The binder covered a patch of a CRISPR-associated protein from Thermonema made up of an aromatic-rich helix, the loops near it, and adjoining strands bearing arginines. The binder itself was a 63-residue minibinder with three helices.

Target sequence: MSGQVYKKCLINLSNHPFEGWGEAQKQAAIREFGAVEDLPFPEIPPQWGIEEVNRLAEEMTQQIVERQPLALHLAGEFTFCYQLVKRLEAAGIRCVVATSRRMVQQLADNRKEVRFEFVRFRDYYSLK

Starting binder: EPFNPEDLTEQEFNWYQAWKAANGVEDEDDEEVEAEFSAALKAYNDGEITALAMMDMIAARLQ

Predicted structure:
Amino acid sequence: MSGQVYKKCLINLSNHPFEGWGEAQKQAAIREFGAVEDLPFPEIPPQWGIEEVNRLAEEMTQQIVERQPLALHLAGEFTFCYQLVKRLEAAGIRCVVATSRRMVQQLADNRKEVRFEFVRFRDYYSLK
Amino acid sequence: EPFNPEDLTEQEFNWYQAWKAANGVEDEDDEEVEAEFSAALKAYNDGEITALAMMDMIAARLQ
Repeated sequence: MSGQVYKKCLINLSNHPFEGWGEAQKQAAIREFGAVEDLPFPEIPPQWGIEEVNRLAEEMTQQIVERQPLALHLAGEFTFCYQLVKRLEAAGIRCVVATSRRMVQQLADNRKEVRFEFVRFRDYYSLK
Repeated sequence: EPFNPEDLTEQEFNWYQAWKAANGVEDEDDEEVEAEFSAALKAYNDGEITALAMMDMIAARLQ
């Protein structure tokens, strides 16, 4: 009982660990959520059908609900993310994704450079 | 203005690939499919629809 230290945080369920985030995104996450804990995005084998995807989404939902995070940052393979998002909405867990602004700079020789600058964490859905 | 998949973020690109698969055009360009996706993506990025609503639209076509 007293051995469990539970700090509310943003859980990062994506293929991009927190340490690799850009500084603006890191600071925004710390400001809004206090801390970030990585949860590696699971492998979704291409041979899986919906039954396997649903089973994993159910297992992940249970783990996330038990941890009671402030929010989940979610990005990755569509079929798994969709099944997970639906379950987390029903469970009342806030889900977000980082957004960015596309920045284009025209270079010499008809080349262009495209960059993405972090803007905010956007909700997947509204909770009351 | 012109749709270009190279300009999509990773999340937007993942959605675009799912959208094409759901419309049966994984391996080819389809002007109507691109236009429909571009309009939905703009609505999402302008805050007119939620990310979940966008995903619902994609998932509905996978049936």

All the structures and effects here came from modelling, and none was checked in the lab.

At the start, binder helix 3 lay against target F78, Y82 and Y124, and helix 2 met target R122. Helix 1 reached target H16, F78 and Y124, while the loop before it ran past target R102 and F116. Each variant was compared with the parent sequence, meaning the best design up to that point. All substitutions were in the binder.

## Variant 1: D56I

For D56I, the predicted outcome was a large loss of affinity. In helix 3, D56 had hydrogen-bonded to target Y82 and formed a salt bridge with target K86. Isoleucine still rested against Y82 but could make neither bond, which suggested that this spot needed a polar partner more than extra hydrophobic surface.

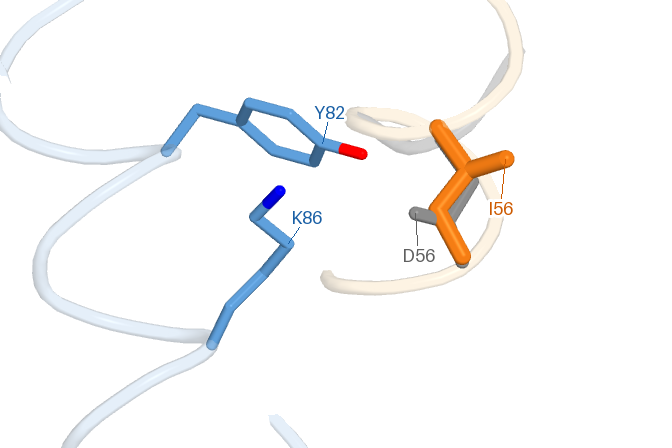
D56I beside target Y82 and K86, with the old side chain in gray, the new one in orange and target residues in blue. These views use one predicted model apiece and draw its polar contacts as dashes; the text follows the consensus of the predictions, so the two can differ.

## Variant 2: D7S, A59I

D7S with A59I was flagged for a probable steep drop in affinity. Loop residue D7 had formed salt bridges with target R102 and K112, and A59 in helix 3 had sat against target Y82. The variant could not be placed reliably on the target. Lost charge pairing or crowding by the branched isoleucine could have been responsible.

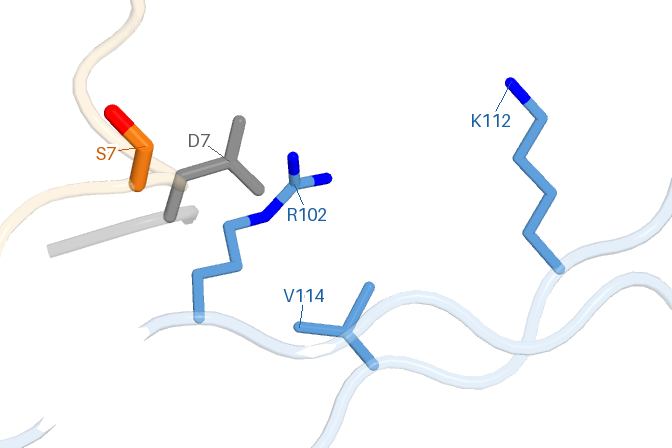
D7S with target R102, K112 and V114.

## Variant 3: L8K, E10F, L52M, A59G

The L8K, E10F, L52M, A59G mutant was expected to bind far less avidly than the parent sequence. Phenylalanine at 10, in helix 1, touched target H16 and A75 but gave up the glutamate's hydrogen bond to H16. Glycine at 59 only grazed target F78 and Y82. M52 kept the leucine's contacts with target V85, Y124 and Y125, and position 8 stayed marginal. The salt bridges from binder D7 to target K112 and binder D56 to target K86 also disappeared, so there were several possible causes.

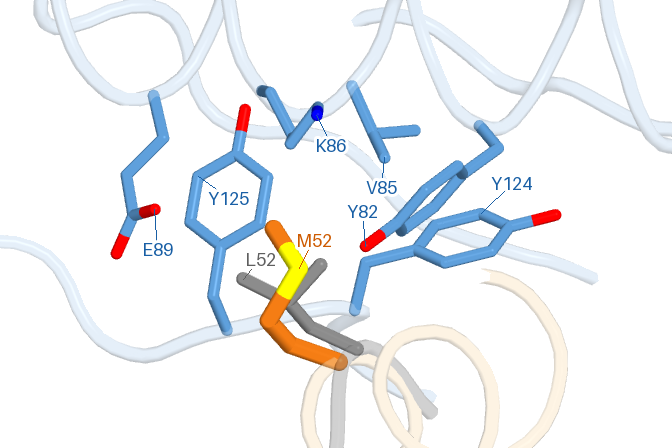
L52M with target Y82, V85, K86, E89, Y124 and Y125.

## Variant 4: T9D

The thing to know about T9D was that it strengthened the predicted interaction. The loop threonine had simply leaned on target F116. Aspartate kept that contact and added a hydrogen bond to the backbone of target S100, plausibly because a short carboxylate is well suited to accepting a bond from a strand's backbone. Binder E6, L52 and A59 also gained contacts, with target R102, Y82 and F78 respectively, although D7 lost its salt bridge to target K112. T9D was carried forward.

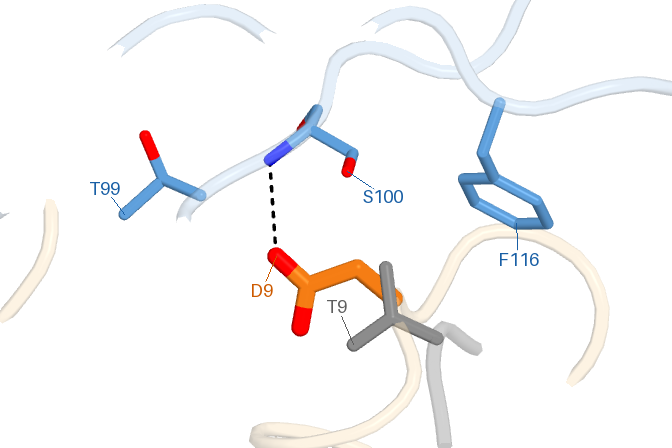
T9D with target T99, S100 and F116.

## Variant 5: L8I, Y44W, A51G, A59R

For L8I, Y44W, A51G and A59R together, the prediction was a loss of affinity. In helix 2, tryptophan at 44 reached target V97 and bonded to target R122 through backbone, replacing the tyrosine's hydrogen bond, while binder N45 lost its own bond to R122. G51 kept a backbone hydrogen bond with target Y124 but lacked the methyl that had nestled against it. R59 touched target Y82 but not F78, and I8 remained peripheral. New contacts from binder Q11 to target A75 and G76 evidently did not compensate.

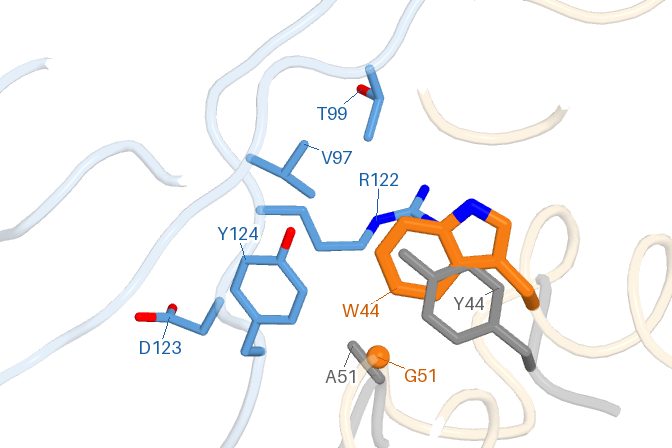
Y44W and A51G with target V97, T99, R122, D123 and Y124.

## Variant 6: W15P, A59L

W15P with A59L raised a flag for a major affinity loss in the model. Both W15 in helix 1 and A59 had contacted target F78, and no dependable binding mode emerged without them. Proline removes the large aromatic surface and tends to disrupt helices, but its effect could not be separated from that of the leucine.

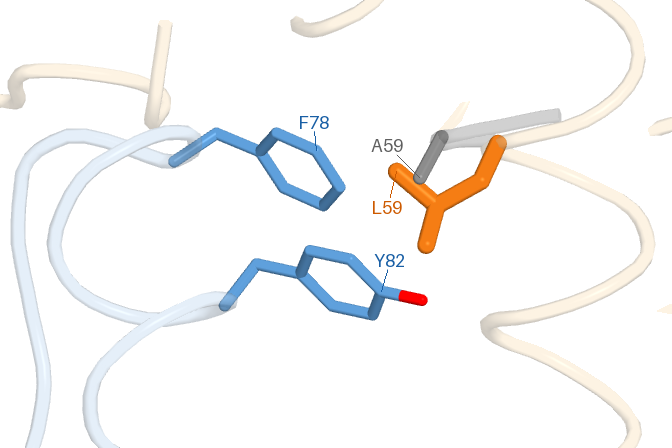
A59L with target F78 and Y82, the variant laid onto the earlier design's pose.

## Variant 7: D9S, E10K, Q11N, D56Y

The D9S, E10K, Q11N, D56Y mutant was predicted to hold the target far more weakly than the parent sequence. The original residues had hydrogen-bonded to target S100, H16, Y124 and Y82, respectively. The model found no convincing placement for the variant, perhaps because so much of the polar anchoring changed at once.

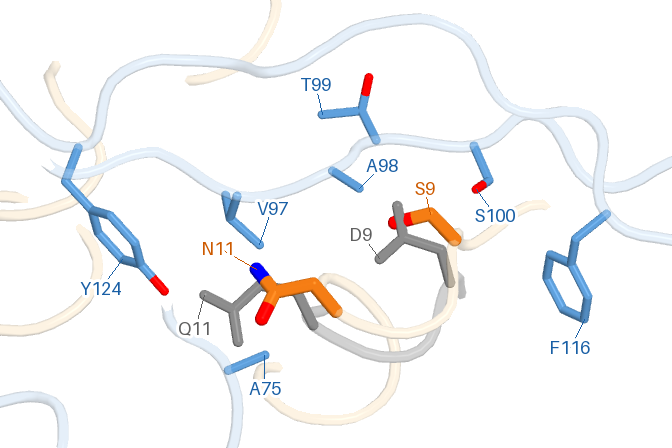
D9S and Q11N with target A75, V97, A98, T99, S100, F116 and Y124.

## Variant 8: A59L

The main point about A59L alone was that it greatly weakened the modelled interaction. Alanine had fitted against both target F78 and Y82, whereas leucine reached only Y82. Binder L62 also lost contact with F78, and binder L52 with Y82. The likely reading was that alanine let helix 3 sit close to both rings and leucine disturbed that seating. This could have been enough to account for variant 6, though size was not the whole story, since the loss with arginine in variant 5 was milder.

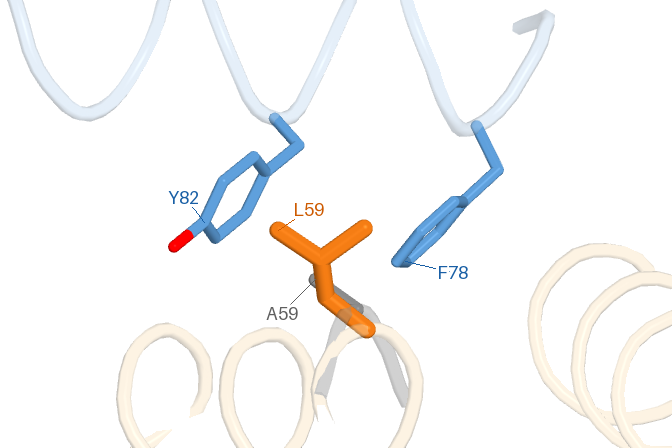
A59L with target F78 and Y82.

## Variant 9: N14E, L62M

For N14E with L62M, the computed outcome was a gain of affinity. In helix 1, N14 had only brushed target G76. The longer glutamate lay along target G76 and E77 and hydrogen-bonded to the backbone of F78, while methionine at 62 preserved the leucine's contact with F78. Binder Q11 gained target A75 but lost its bond to Y124, and binder L52 lost target V85. The new backbone bond was an attractive explanation, but neither substitution was tried alone. Both were carried forward.

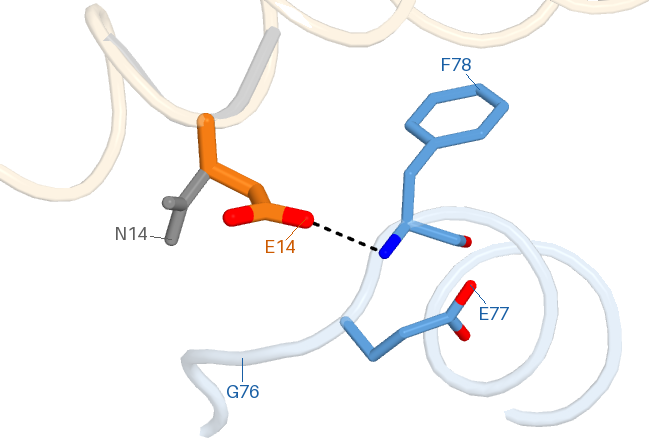
N14E with target G76, E77 and F78.

## Variant 10: D9E, Y44W

D9E with Y44W was flagged for a predicted drop in affinity. Glutamate retained the charge and the contact with target F116 but missed the S100 backbone, suggesting that reach mattered at position 9. W44 lay against target T99 and R122 and again bonded to R122 through backbone. As in variant 5, binder N45 lost its hydrogen bond to R122. Either substitution could have contributed.

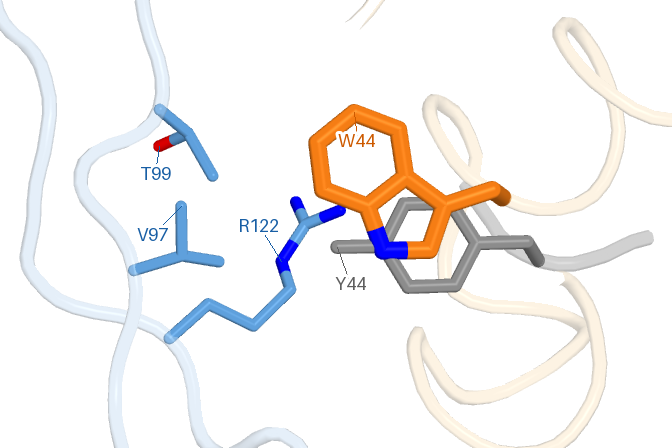
Y44W with target V97, T99 and R122.

## Variant 11: D9R, E10A, E14N, M62D

The D9R, E10A, E14N, M62D mutant was expected to bind much less tightly than the parent sequence. R9 still hydrogen-bonded to target S100, though no longer to its backbone, and A10 let go of target H16. N14 bonded to the backbone of target G76 instead of F78. D62 lost contact with F78, whose nonpolar ring would be a poor partner for a carboxylate. The cost was probably spread over several positions.

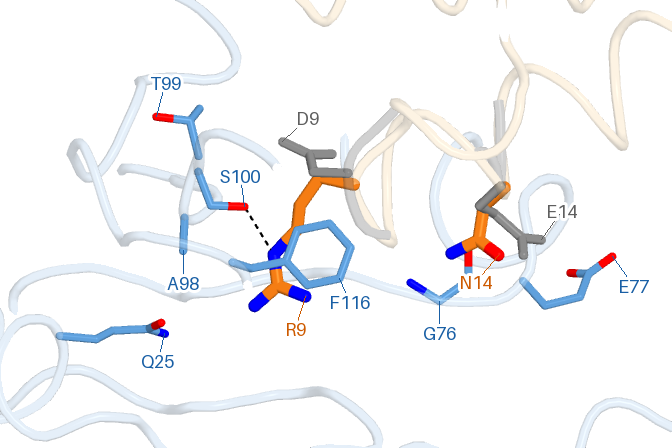
D9R and E14N with target Q25, G76, E77, A98, T99, S100 and F116.

## Variant 12: E6D, A43R, N45Q, M57I

What stood out about E6D, A43R, N45Q and M57I was that together they strengthened the predicted interaction. The contacts did not explain it well. D6 and Q45 lost the hydrogen bonds their predecessors had made to target R102 and R122, and positions 43 and 57 had no lasting target contact before or after. Elsewhere, binder E14 settled against target F78, binder D9 shifted from target F116 toward S100, and binder D7 sat less closely against R102. An indirect effect on the binder's own shape was possible. All four were carried forward.

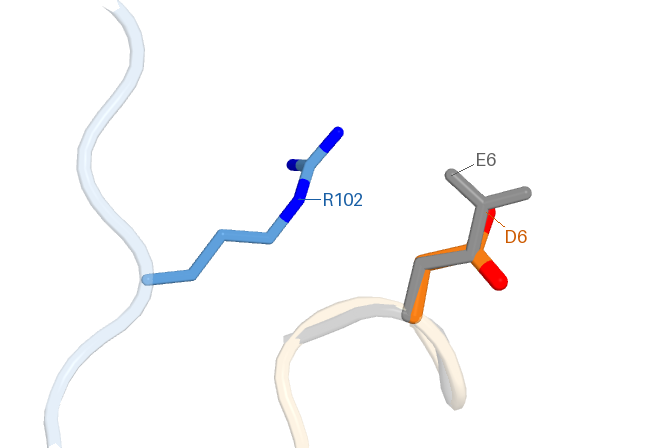
E6D with target R102.

## Variant 13: D9Y, A51I, D56W, I58M

For D9Y, A51I, D56W and I58M, the model forecast a large loss of affinity. It gave no trustworthy bound arrangement. Aromatic rings had replaced the aspartates bonded to target S100 and Y82, isoleucine had added bulk where A51 met target Y124, and methionine had replaced I58 against target F78. Lost hydrogen bonds and crowding were both plausible causes.

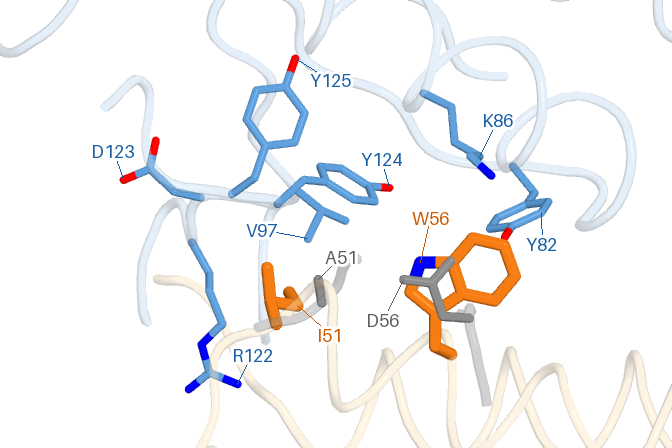
A51I and D56W with target Y82, K86, V97, R122, D123, Y124 and Y125, the variant laid onto the earlier design's pose.

## Variant 14: E10A, A59L

E10A with A59L drew a flag for a sharp fall in predicted affinity. Alanine at 10 again lost target H16, and leucine at 59 again touched target Y82 without F78. Binder E14 also drew away from target E77 and F78. Since A59L alone had been so costly in an earlier parent sequence, this variant said little about E10A itself.

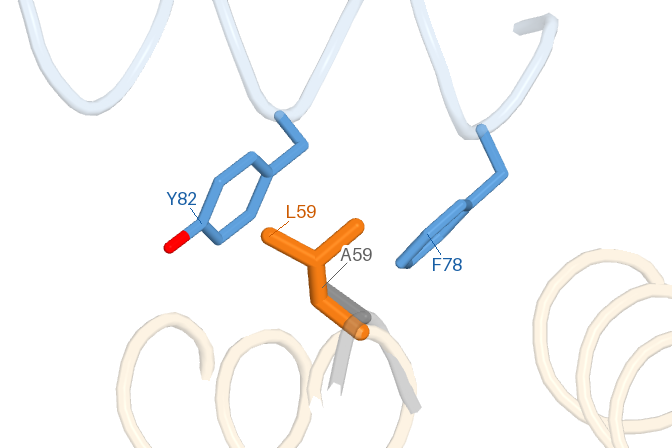
A59L with target F78 and Y82.

## Variant 15: E10D, A18M

The E10D, A18M mutant was modelled as binding less avidly than the parent sequence. Aspartate at 10 only skimmed target H16, apparently too short to make the glutamate's hydrogen bond. Methionine at 18, in helix 1, touched target F78 as alanine had, but binder A59 lost its contact with that ring. The added bulk may have disturbed the fit around F78, though the two effects were not separated.

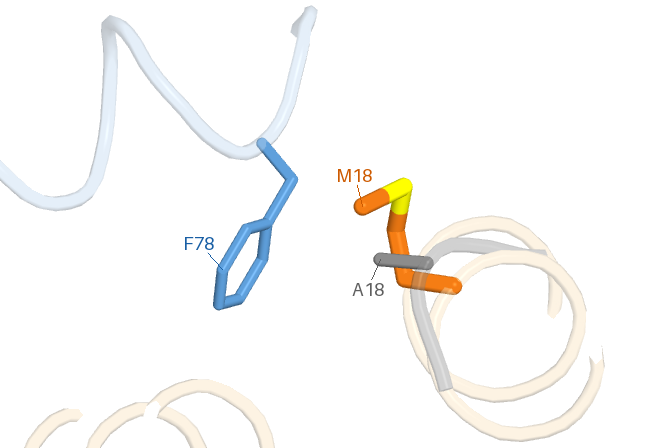
A18M with target F78.

## Variant 16: E10I, E14G, L52F, I58M

The upshot of E10I, E14G, L52F and I58M was a much weaker predicted interaction. I10 left target H16 for S100 and F116, and G14 gave up all the glutamate's contacts, including the bond to the target F78 backbone. Binder D7 and Q11 also lost their bonds to target R102 and G76. M58 stayed on F78, and F52 spread further than leucine, adding target V85, K86 and E89. That broader contact did not rescue a variant whose helix 1 anchoring had been rearranged.

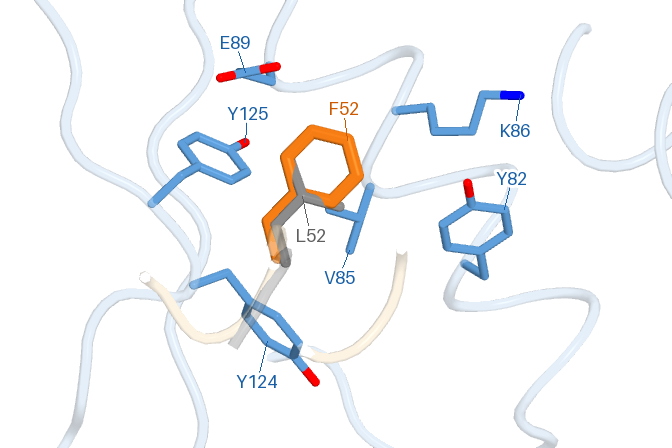
L52F with target Y82, V85, K86, E89, Y124 and Y125.

## Variant 17: D7S, L8M, Q45F, D56Q

For D7S, L8M, Q45F and D56Q, the predicted result was lower affinity. Serine could not keep the salt bridge to target R102, and Q56 lay against target Y82 without the aspartate's hydrogen bond. M8 and F45 offered little or no target contact. The two lost polar interactions were the likeliest causes, in line with variants 1 and 2.

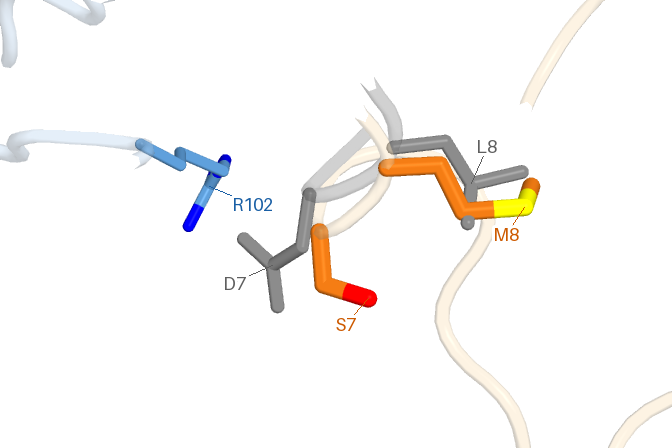
D7S and L8M with target R102.

## What the predictions favored

The best design overall was variant 12, which carried E6D, T9D, N14E, A43R, N45Q, M57I and L62M. It was predicted to bind far better than the starting design, and its interface was modelled with confidence.

Final binder: EPFNPDDLDEQEFEWYQAWKAANGVEDEDDEEVEAEFSAALKRYQDGEITALAMMDIIAARMQ

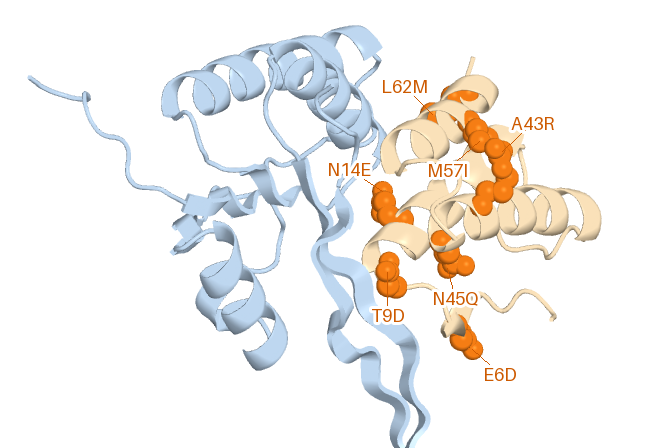
The whole final complex, with the target in pale blue, the binder in pale orange and side chains that differ from the start as orange spheres.

The predictions favored a close, nonpolar fit around target F78 and Y82. Binder W15, A18, M55, I58, A59 and M62 surrounded F78, with alanine at 59 the best-supported requirement. Binder A51 and L52 held the target's Y124 and Y125 loop, and Y44 hydrogen-bonded to target R122. M55 was never varied, so its role was inferred from contacts alone.

Around that core, the predictions favored acidic side chains of the right length. Aspartate suited binder positions 7, 9 and 56, facing target R102, the S100 backbone and Y82. Glutamate suited 10 and 14, facing target H16 and the F78 backbone, even with target E77 close to binder E14. Single substitutions supported the choices at 9 and 56, while the others rested on combined changes.

The clearest things to avoid were leucine at 59 and a hydrophobic replacement at 56. Swapping aspartate and glutamate at 9 or 10, enlarging 18 or 44, and putting proline at 15 or an acid at 62 also appeared only in variants predicted to bind more weakly.